Refining a Minibinder Against an Actinomycete SDR Oxidoreductase

The target was an oxidoreductase of the short-chain dehydrogenase/reductase (SDR) family from Actinomycetes, possibly a single domain of the full protein.

Target sequence: MTILVTGSRGKVGSALVTLLHRQGLRVRAGSASPGDLTFPADVETVRCALDDPSTFPAALDSVTSVFLYAEPSHTDAFVAQAHAAGVGHIVLLSSSAVMSSDAADNPIAASHLLAEQALAAGPVEATVLRPERSRATPSSGRVRCARPAPWTCRTRRATATRSMRTTSRGWRRQCSPGRDHAAAPTI

The starting design was a minibinder of 69 residues in three helices: SAEEMERMLEEFAREFFEDADDDDDADDAIDEMRAMMQFVAIVNPPPPEEAPAFNRAFDILEEKREASQ

Predicted starting complex, target first:
């Protein structure tokens, strides 16, 4: 079982490689520039440039799950190669900007939306994460909405007494079904 | 074990937030950490005994967001 993390030079990608490695999982760190990566020696690295499909076969060989960052130029080719390699699941890191009414006019949001669409049209099981609202994209065939990891709107005194805080913003709307939390209760 | 999971997530979160000194940077970092934890839950779902510790890590992330308001 090998997990491919694309964009491993970035802040999120490098942190995710480190986290998966600490859990004892076999992770492959993919980057357009793998020579710049500074992971422990037992972390396999590979060139995986999302704008260069010639890098996809080696990056995806024996991979079961992929952390994919949005670069739409060849997402369809990436998904096709992942399918051919037997990848079981692709998780795309997208953006909440794709939910705005003007997303098509925002180049960043449009880029993420294009990657989402290519993933949804492809044959591999997929999950789209949109930070701030990681619940769902509209499903299309083989794409599934990730449940937020089991975030509960727990009661404000359901846990240890070390920290009791509450949120004040609309970002907490995901988690208010009778157990306080947009985000969070005071605990 | 649940204790090992909790310790690992706390240490990881502390290291990940070292560079998030700005309030705006802190909100982005919280969203990014949440996304990373969601990925981990998909590829390596915690066993039932570790699930509460994993869920508590999400709660801690939301408390950090609230505290930064």
């Amino acid at each position: 079982m090998t997990i491919l993390v694309t964009g491993s030079r970035g802040k999120v990608g490098s942190a995710l490689v480190t986290l998966l490695h600490r859990q004892g999982l076999r992770v492959r760190a993919g980057s357009a520039s793998p020579g710049d990566l500074t992971f422990p020696a037992d972390v396999e690295t590979v060139r995986c440039a999302l704008d260069d499909p010639s890098t996809f076969p080696a990056a995806l060989d024996s991979v079961t799950s992929v952390f994919l960052y949005a670069e739409p130029s060849h997402t369809d080719a990436f998904v096709a190669q992942a399918h051919a390699a037997g990848v079981g699941h692709i998780v795309l890191l997208s953006s909440s900007a794709v939910m705005s009414s003007d997303a098509a006019d925002n180049p960043i949001a449009a880029s993420h939306l294009l990657a989402e669409q290519a993933l949804a049209a492809g044959p591999v099981e997929a999950t789209v994460l949109r930070p701030e609202r990681s619940r769902a994209t509209p499903s299309s065939g083989r794409v599934r909405c990730a449940r937020p990891a089991p975030w509960t709107c727990r009661t404000r005194r359901a846990t240890a007494t070390r920290s009791m805080r509450t949120t004040s913003r609309g970002w907490r709307r995901q988690c208010s079904p009778g157990r306080d939390h947009a985000a969070a209760p005071t605990i | 074990s649940a204790e090992e999971m909790e310790r690992m997530l706390e240490e990881f979160a502390r290291e990940f937030f070292e560079d998030a000194d700005d309030d705006d940077d802190a909100d982005d970092a919280i969203d990014e950490m949440r996304a990373m934890m969601q990925f981990v839950a998909i590829v390596n779902p915690p066993p039932p005994e570790e699930a509460p510790a994993f869920n508590r890590a999400f709660d801690i992330l939301e408390e950090k967001r609230e505290a930064s308001q």

The site centred on a hydrophobic pocket formed by target L16 and L20, on a helix, and target I3, V66, F67 and V91, on strands. Around it lay charged and polar groups, including target K11, R22, Q23 and E132. The binder's second helix lay across this pocket, while its first ran beside the target helix. All structures and outcomes here were computed rather than measured, and real binding may differ.

Each round was built on, and compared with, the incumbent, the best design up to that point. Residues belong to the binder unless identified as the target's.

Round 1. The D31->A substitution was predicted to be about neutral for affinity. In helix 2, D31 had rested against target loop residues P131 and E132, whereas alanine met target P131 and R133. The carboxylate seemed dispensable, but removing it brought no clear gain, and the starting design remained the incumbent.

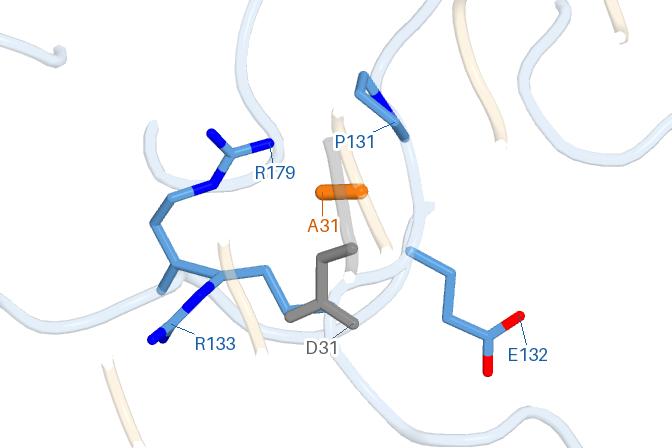
D31->A near target P131, E132 and R133, with the old side chain in gray, the new one in orange and target residues in blue. Only one of the repeated predictions is pictured each time, with dashes for its possible hydrogen bonds; the text counts only contacts that most of the models share.

Round 2. For E66->R, the predicted call was reduced binding. Neither glutamate nor arginine at this helix 3 position held a lasting contact with the target. The binder shifted, separating M8 from target Q23 and M36 from target V12, although the contacts did not reveal why a charge reversal should move it. The mutation was dropped.

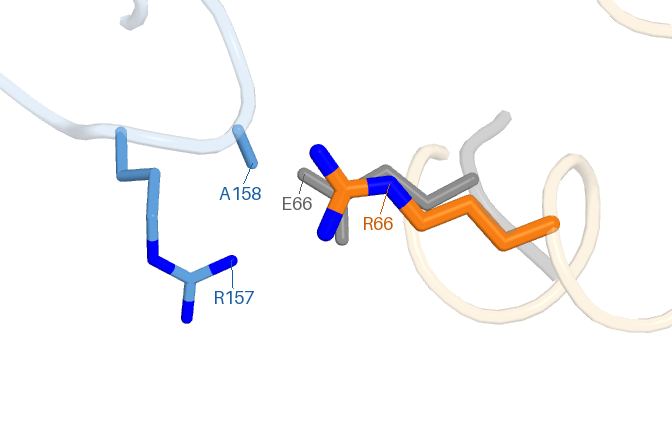
E66->R, shown with target R157 and A158.

Round 3. What Q38->K, N55->S and E63->T together produced was weaker predicted binding. Lysine lay against target L129 as Q38 had, and the two helix 3 positions had no stable partner before or after. D31 lost its hold on target P131, but the decline could not be assigned to any one mutation. None was kept.

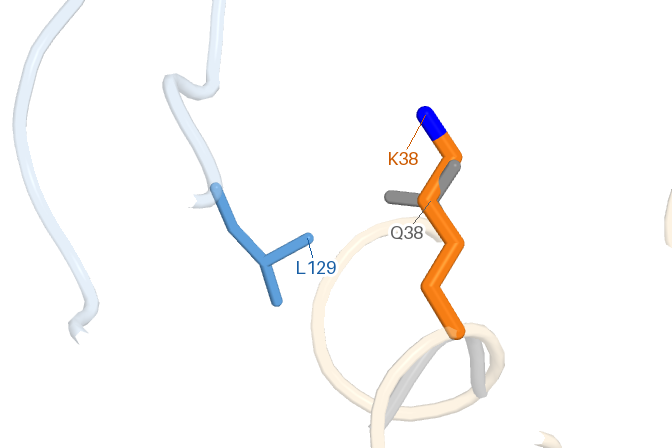
Q38->K beside target L129.

Round 4. In the presence of M36->I, Q38->E and E66->R, modelled binding appeared essentially unaffected. In helix 2, I36 retained methionine's contacts with target V12 and L16 but not with target A15. E38 still met target L129, and R66 remained unengaged. The incumbent stayed. Since E66->R alone had been unfavorable, the other mutations might have been offsetting its cost.

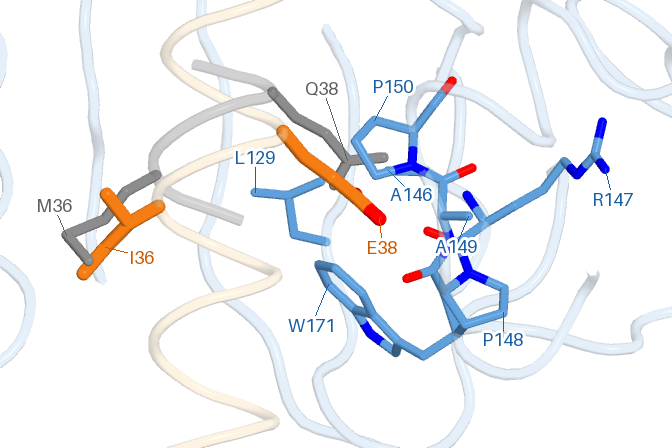
Q38->E and M36->I, shown with target residues including L129, P148 and W171.

Round 5. The computed affinity of the variant with F12->Y, E66->W and Q69->D came out behind the incumbent's. In helix 1, F12 had covered target A15 and L19, whereas tyrosine kept only the former. W66 grazed target C145, and the terminal residue stayed free. A hydroxyl may have suited the nonpolar patch poorly, but F12->Y was never tested alone. All three were discarded.

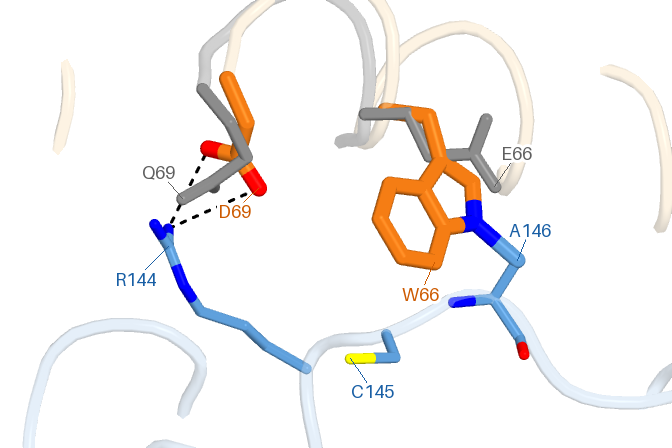
E66->W and Q69->D, shown with target R144, C145 and A146.

Round 6. Under F39->L, the interface was expected to become much weaker. F39 had reached from helix 2 into the pocket lined by target I3, L16, L20, V66, F67 and V91. With leucine, the binder could not be placed reliably. Leucine is hydrophobic but smaller, so this design apparently depended on the full ring as its anchor. F39 was retained.

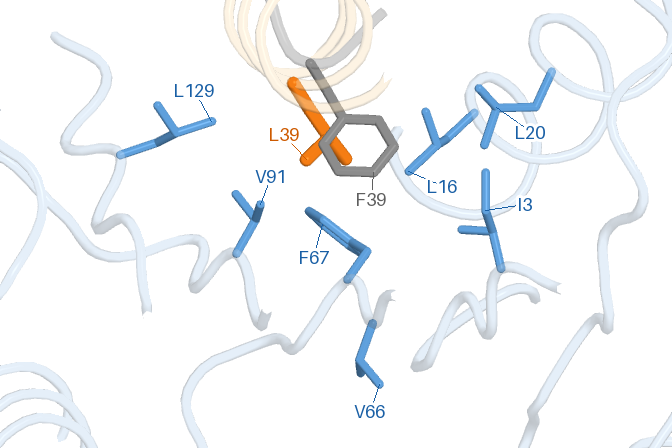
F39->L, shown with target I3, L16, L20, V66, F67 and V91.

Round 7. The F39->K substitution was predicted to reduce affinity sharply. Again, no trustworthy binding arrangement emerged to replace the ring's pocket contacts. Lysine would both remove the aromatic surface and bring a charge among nonpolar side chains, where the loss of its surrounding water is costly. It was rejected.

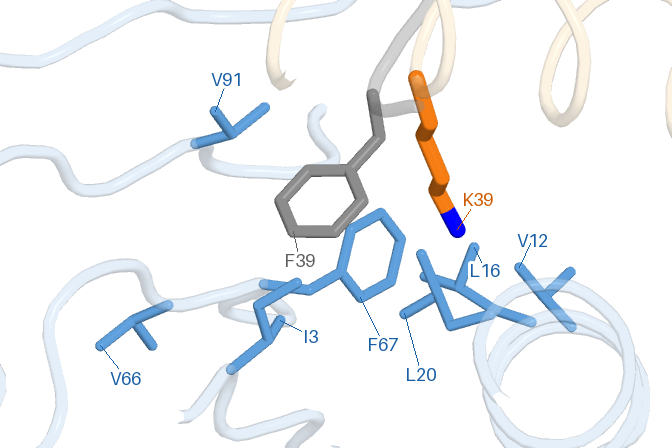
F39->K laid onto the earlier design's pose, with target residues including I3, L16, L20 and F67.

Round 8. For M36->I alone, the predicted call was enhanced binding. Isoleucine kept the contacts with target V12 and L16 and gave up the one with target A15, so added contacts did not explain the gain. Its branched, less flexible side chain may have fitted the helix surface at a lower cost in mobility. The variant became the incumbent, and the result suggested that the companion mutations in round 4 had masked a benefit.

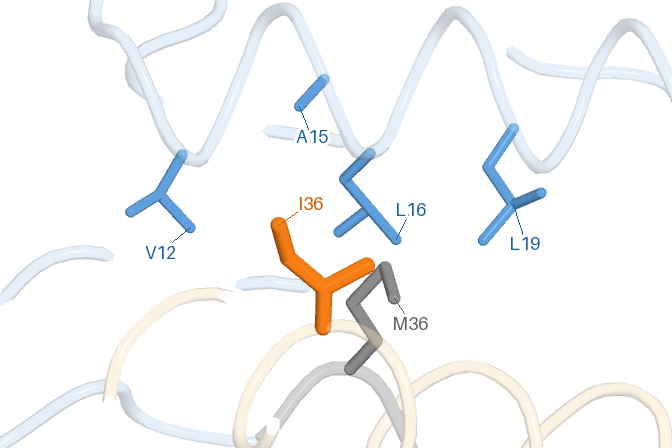
M36->I, shown with target V12, A15, L16 and L19.

Round 9. What F54->W produced was tighter predicted binding. F54, in helix 3, had lacked a stable partner, and tryptophan only brushed target Q23 and V143. The binder resettled, bringing V40 against target L20 and drawing I42 away from target H89, V91 and T127. The larger ring may have acted through this repositioning, as its direct contacts were slight. The new incumbent carried M36->I and F54->W.

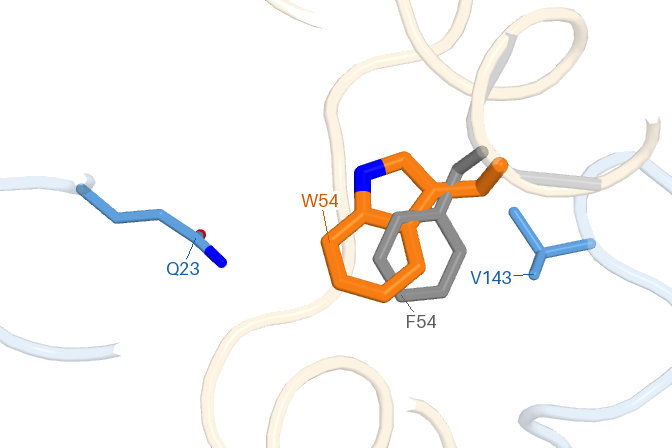
F54->W, shown with target Q23 and V143.

Round 10. In the presence of D59->W, modelled binding appeared greatly diminished. In the incumbent, D59 of helix 3 formed a salt bridge with target R144, whereas tryptophan merely skimmed target A149. I42 regained target V91 and T127, but this apparently could not repay the exchange of a charge pair for a bulky, poorly engaged ring. D59 stayed.

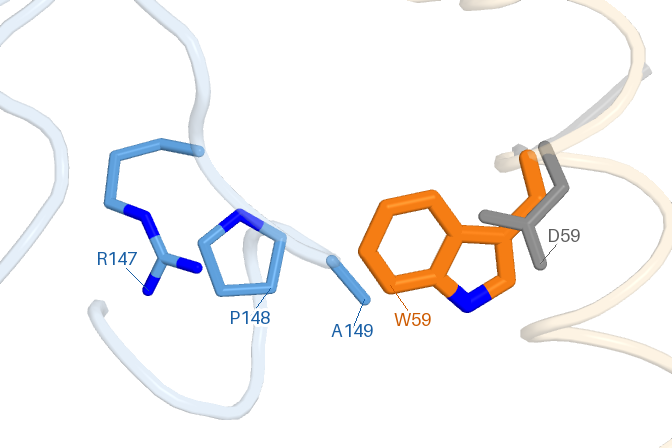
D59->W, shown with target R147, P148 and A149.

Round 11. The computed affinity of the A41->N variant came out roughly even with the incumbent's. Neither side chain at this helix 2 position engaged the target consistently. Nearby, N44 lost its hydrogen bond to target Q23 without evident cost, which suggested that the bond was not essential. The mutation was not adopted.

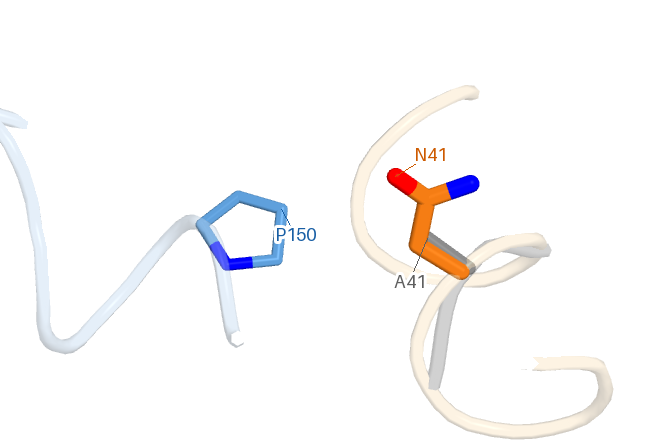
A41->N, shown with target P150.

Round 12. Under E15->Y, D59->I and R65->E, the interface was expected to become far weaker. The salt bridges from E15 to target R22 and from D59 to target R144 both vanished. Y15 only grazed target S14, I59 found no partner, and E65 kept a faint contact with target E132, now of like charge. The binder also adopted a different pose. Lost charge pairing was a plausible cause, though the individual effects were inseparable, and the set was discarded.

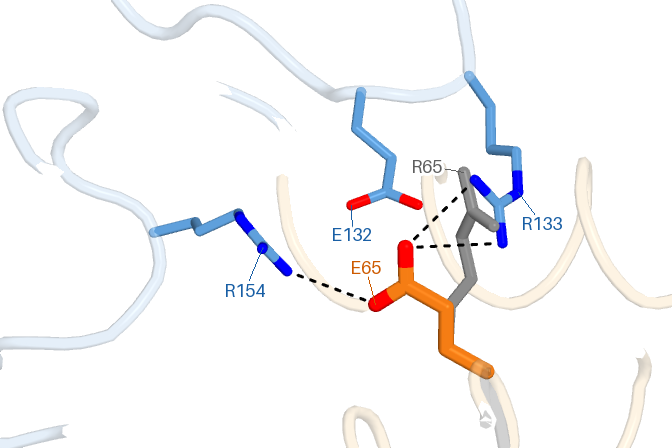
R65->E, shown with target E132, R133 and R154.

Round 13. The R34->H substitution was predicted to reduce affinity. From helix 2, R34 had donated a hydrogen bond to the backbone of target P131 and leaned on target S134. The shorter histidine did neither and scarcely reached target R147. A new salt bridge from E62 to target R147 apparently did not compensate for the loop contacts lost from this pose. The incumbent stood.

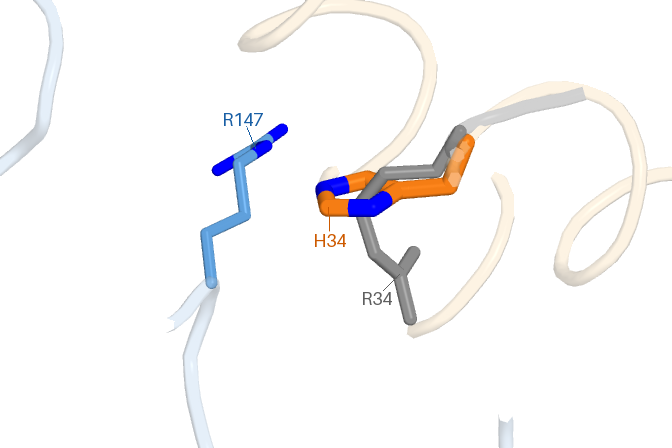
R34->H, shown with target R147.

Round 14. For F16->I, the predicted call was greatly reduced binding. The helix 1 phenylalanine had lain against target K11 and A15, which isoleucine hardly reached. As the binder moved, the salt bridge with target R22 passed from E15 to E11. The position seemed to need the ring's length and flat face as well as its hydrophobicity, and F16 was kept.

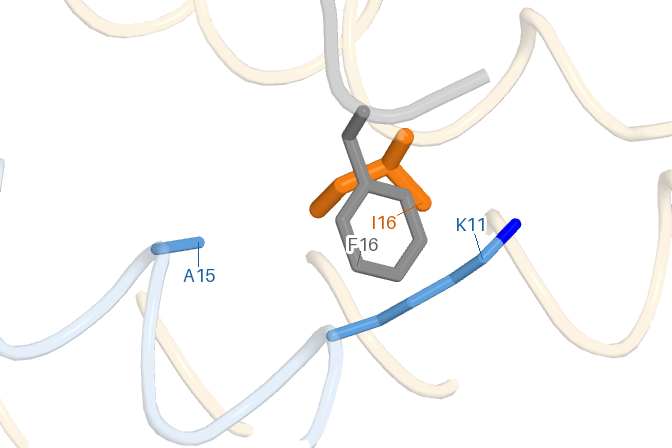
F16->I beside target K11 and A15.

Round 15. What E4->R, E32->D and A35->V together produced was tighter predicted binding. In helix 2, A35 had only brushed target L93, L129 and P131, whereas valine sat firmly against target F67, L93 and P131. Position 32 stayed on target V12 but switched its salt bridge from target K11 to target R133, which D28 now also contacted. Position 4 had no steady partner in either form. Fuller hydrophobic packing and the new charge pair were both plausible contributors, but neither was isolated. All three mutations entered the incumbent.

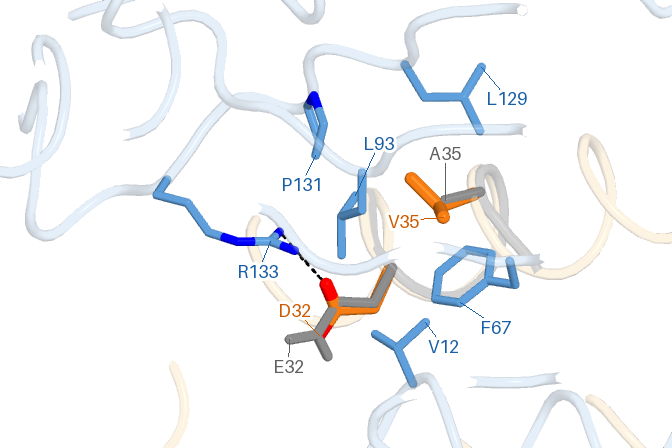
A35->V and E32->D, shown with target V12, F67, L93, P131 and R133.

Round 16. In the presence of P47->G, modelled binding appeared largely unaffected. This residue lay in the loop between helices 2 and 3 and made no persistent target contact as either proline or glycine. The added flexibility seemed tolerable but offered no advantage, so P47 remained.

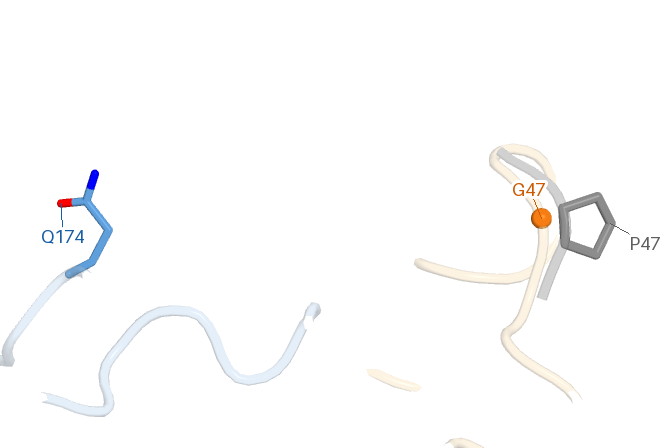
P47->G, shown with target Q174.

Round 17. The computed affinity of F39->L, now made in the current incumbent, came out about even. Leucine kept target L16 and F67 and added target L129, while losing target I3, L20, V66 and V91. Elsewhere, L9 gained target L19 and I42 gained target T127. The contrast with round 6 suggested that the intervening mutations had made the interface less reliant on one anchor. With no gain from the change, F39 stayed.

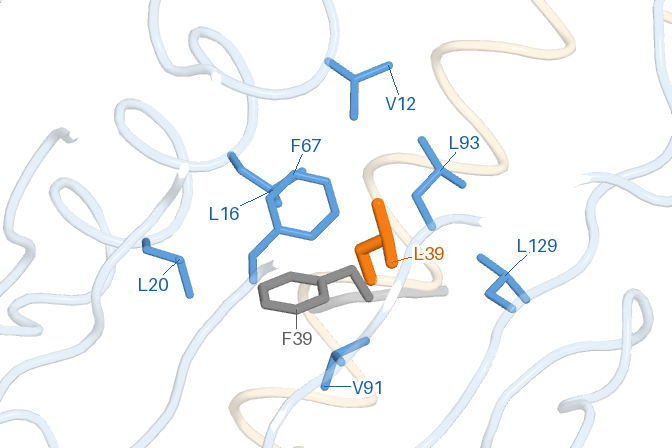
F39->L, shown with target residues including L16, F67, L93 and L129.

Round 18. For R34->M, the predicted call was little change in binding. By now R34 had no stable target contact, and methionine only glanced off target C145. Unlike in round 13, there was no backbone hydrogen bond to lose, which may explain the tolerance, although the replacement also differed. The mutation was not carried forward.

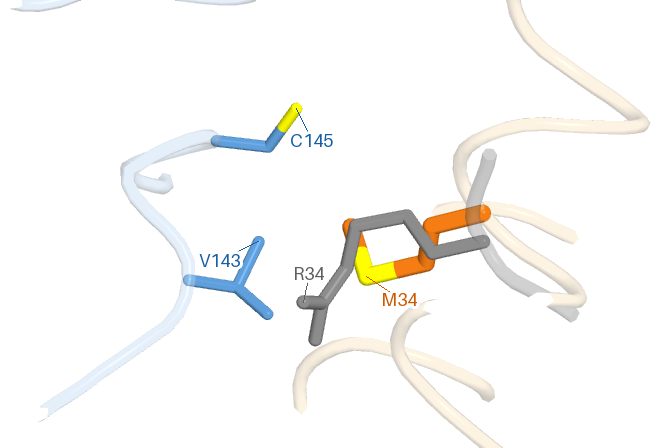
R34->M, shown with target V143 and C145.

The best design was the incumbent from round 15, carrying E4->R, E32->D, A35->V, M36->I and F54->W. It was predicted to bind far better than the starting design, with a confidently modelled interface.

Final sequence: SAERMERMLEEFAREFFEDADDDDDADDAIDDMRVIMQFVAIVNPPPPEEAPAWNRAFDILEEKREASQ

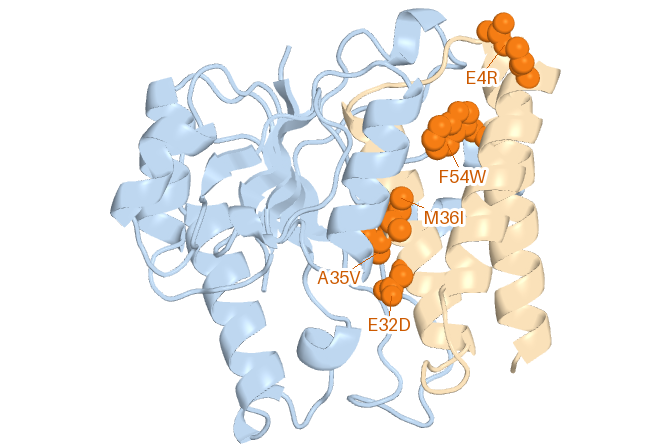
The final complex, with the target in pale blue, the binder in pale orange and the side chains that differ from the start as orange spheres.

For this target, the predictions favored a continuous hydrophobic face on helix 2: F39 in the central pocket, a branched I36 against target V12 and L16, and V35 against target F67 and L93, flanked by V40 and V43. On helix 1 they favored an aromatic ring at position 16, with F12 beside it on the target helix. Tryptophan was preferred to phenylalanine at position 54, and in the final model it gathered with P46, N55 and F58 around target W151. At the rim, the favored design paired acidic side chains with basic ones: E15 with target R22, D24 with target K11 and D32 with target R133.

The predictions argued against a positive charge at position 39, isoleucine at 16, histidine at 34 and arginine at 66. They also disfavored a bulky hydrophobic replacement for D59, although its partner changed from target R144 to target T155 by the final model. Leucine at 39 was tolerated only after the rest of the design had improved, so a substitution is best judged in the design that will carry it.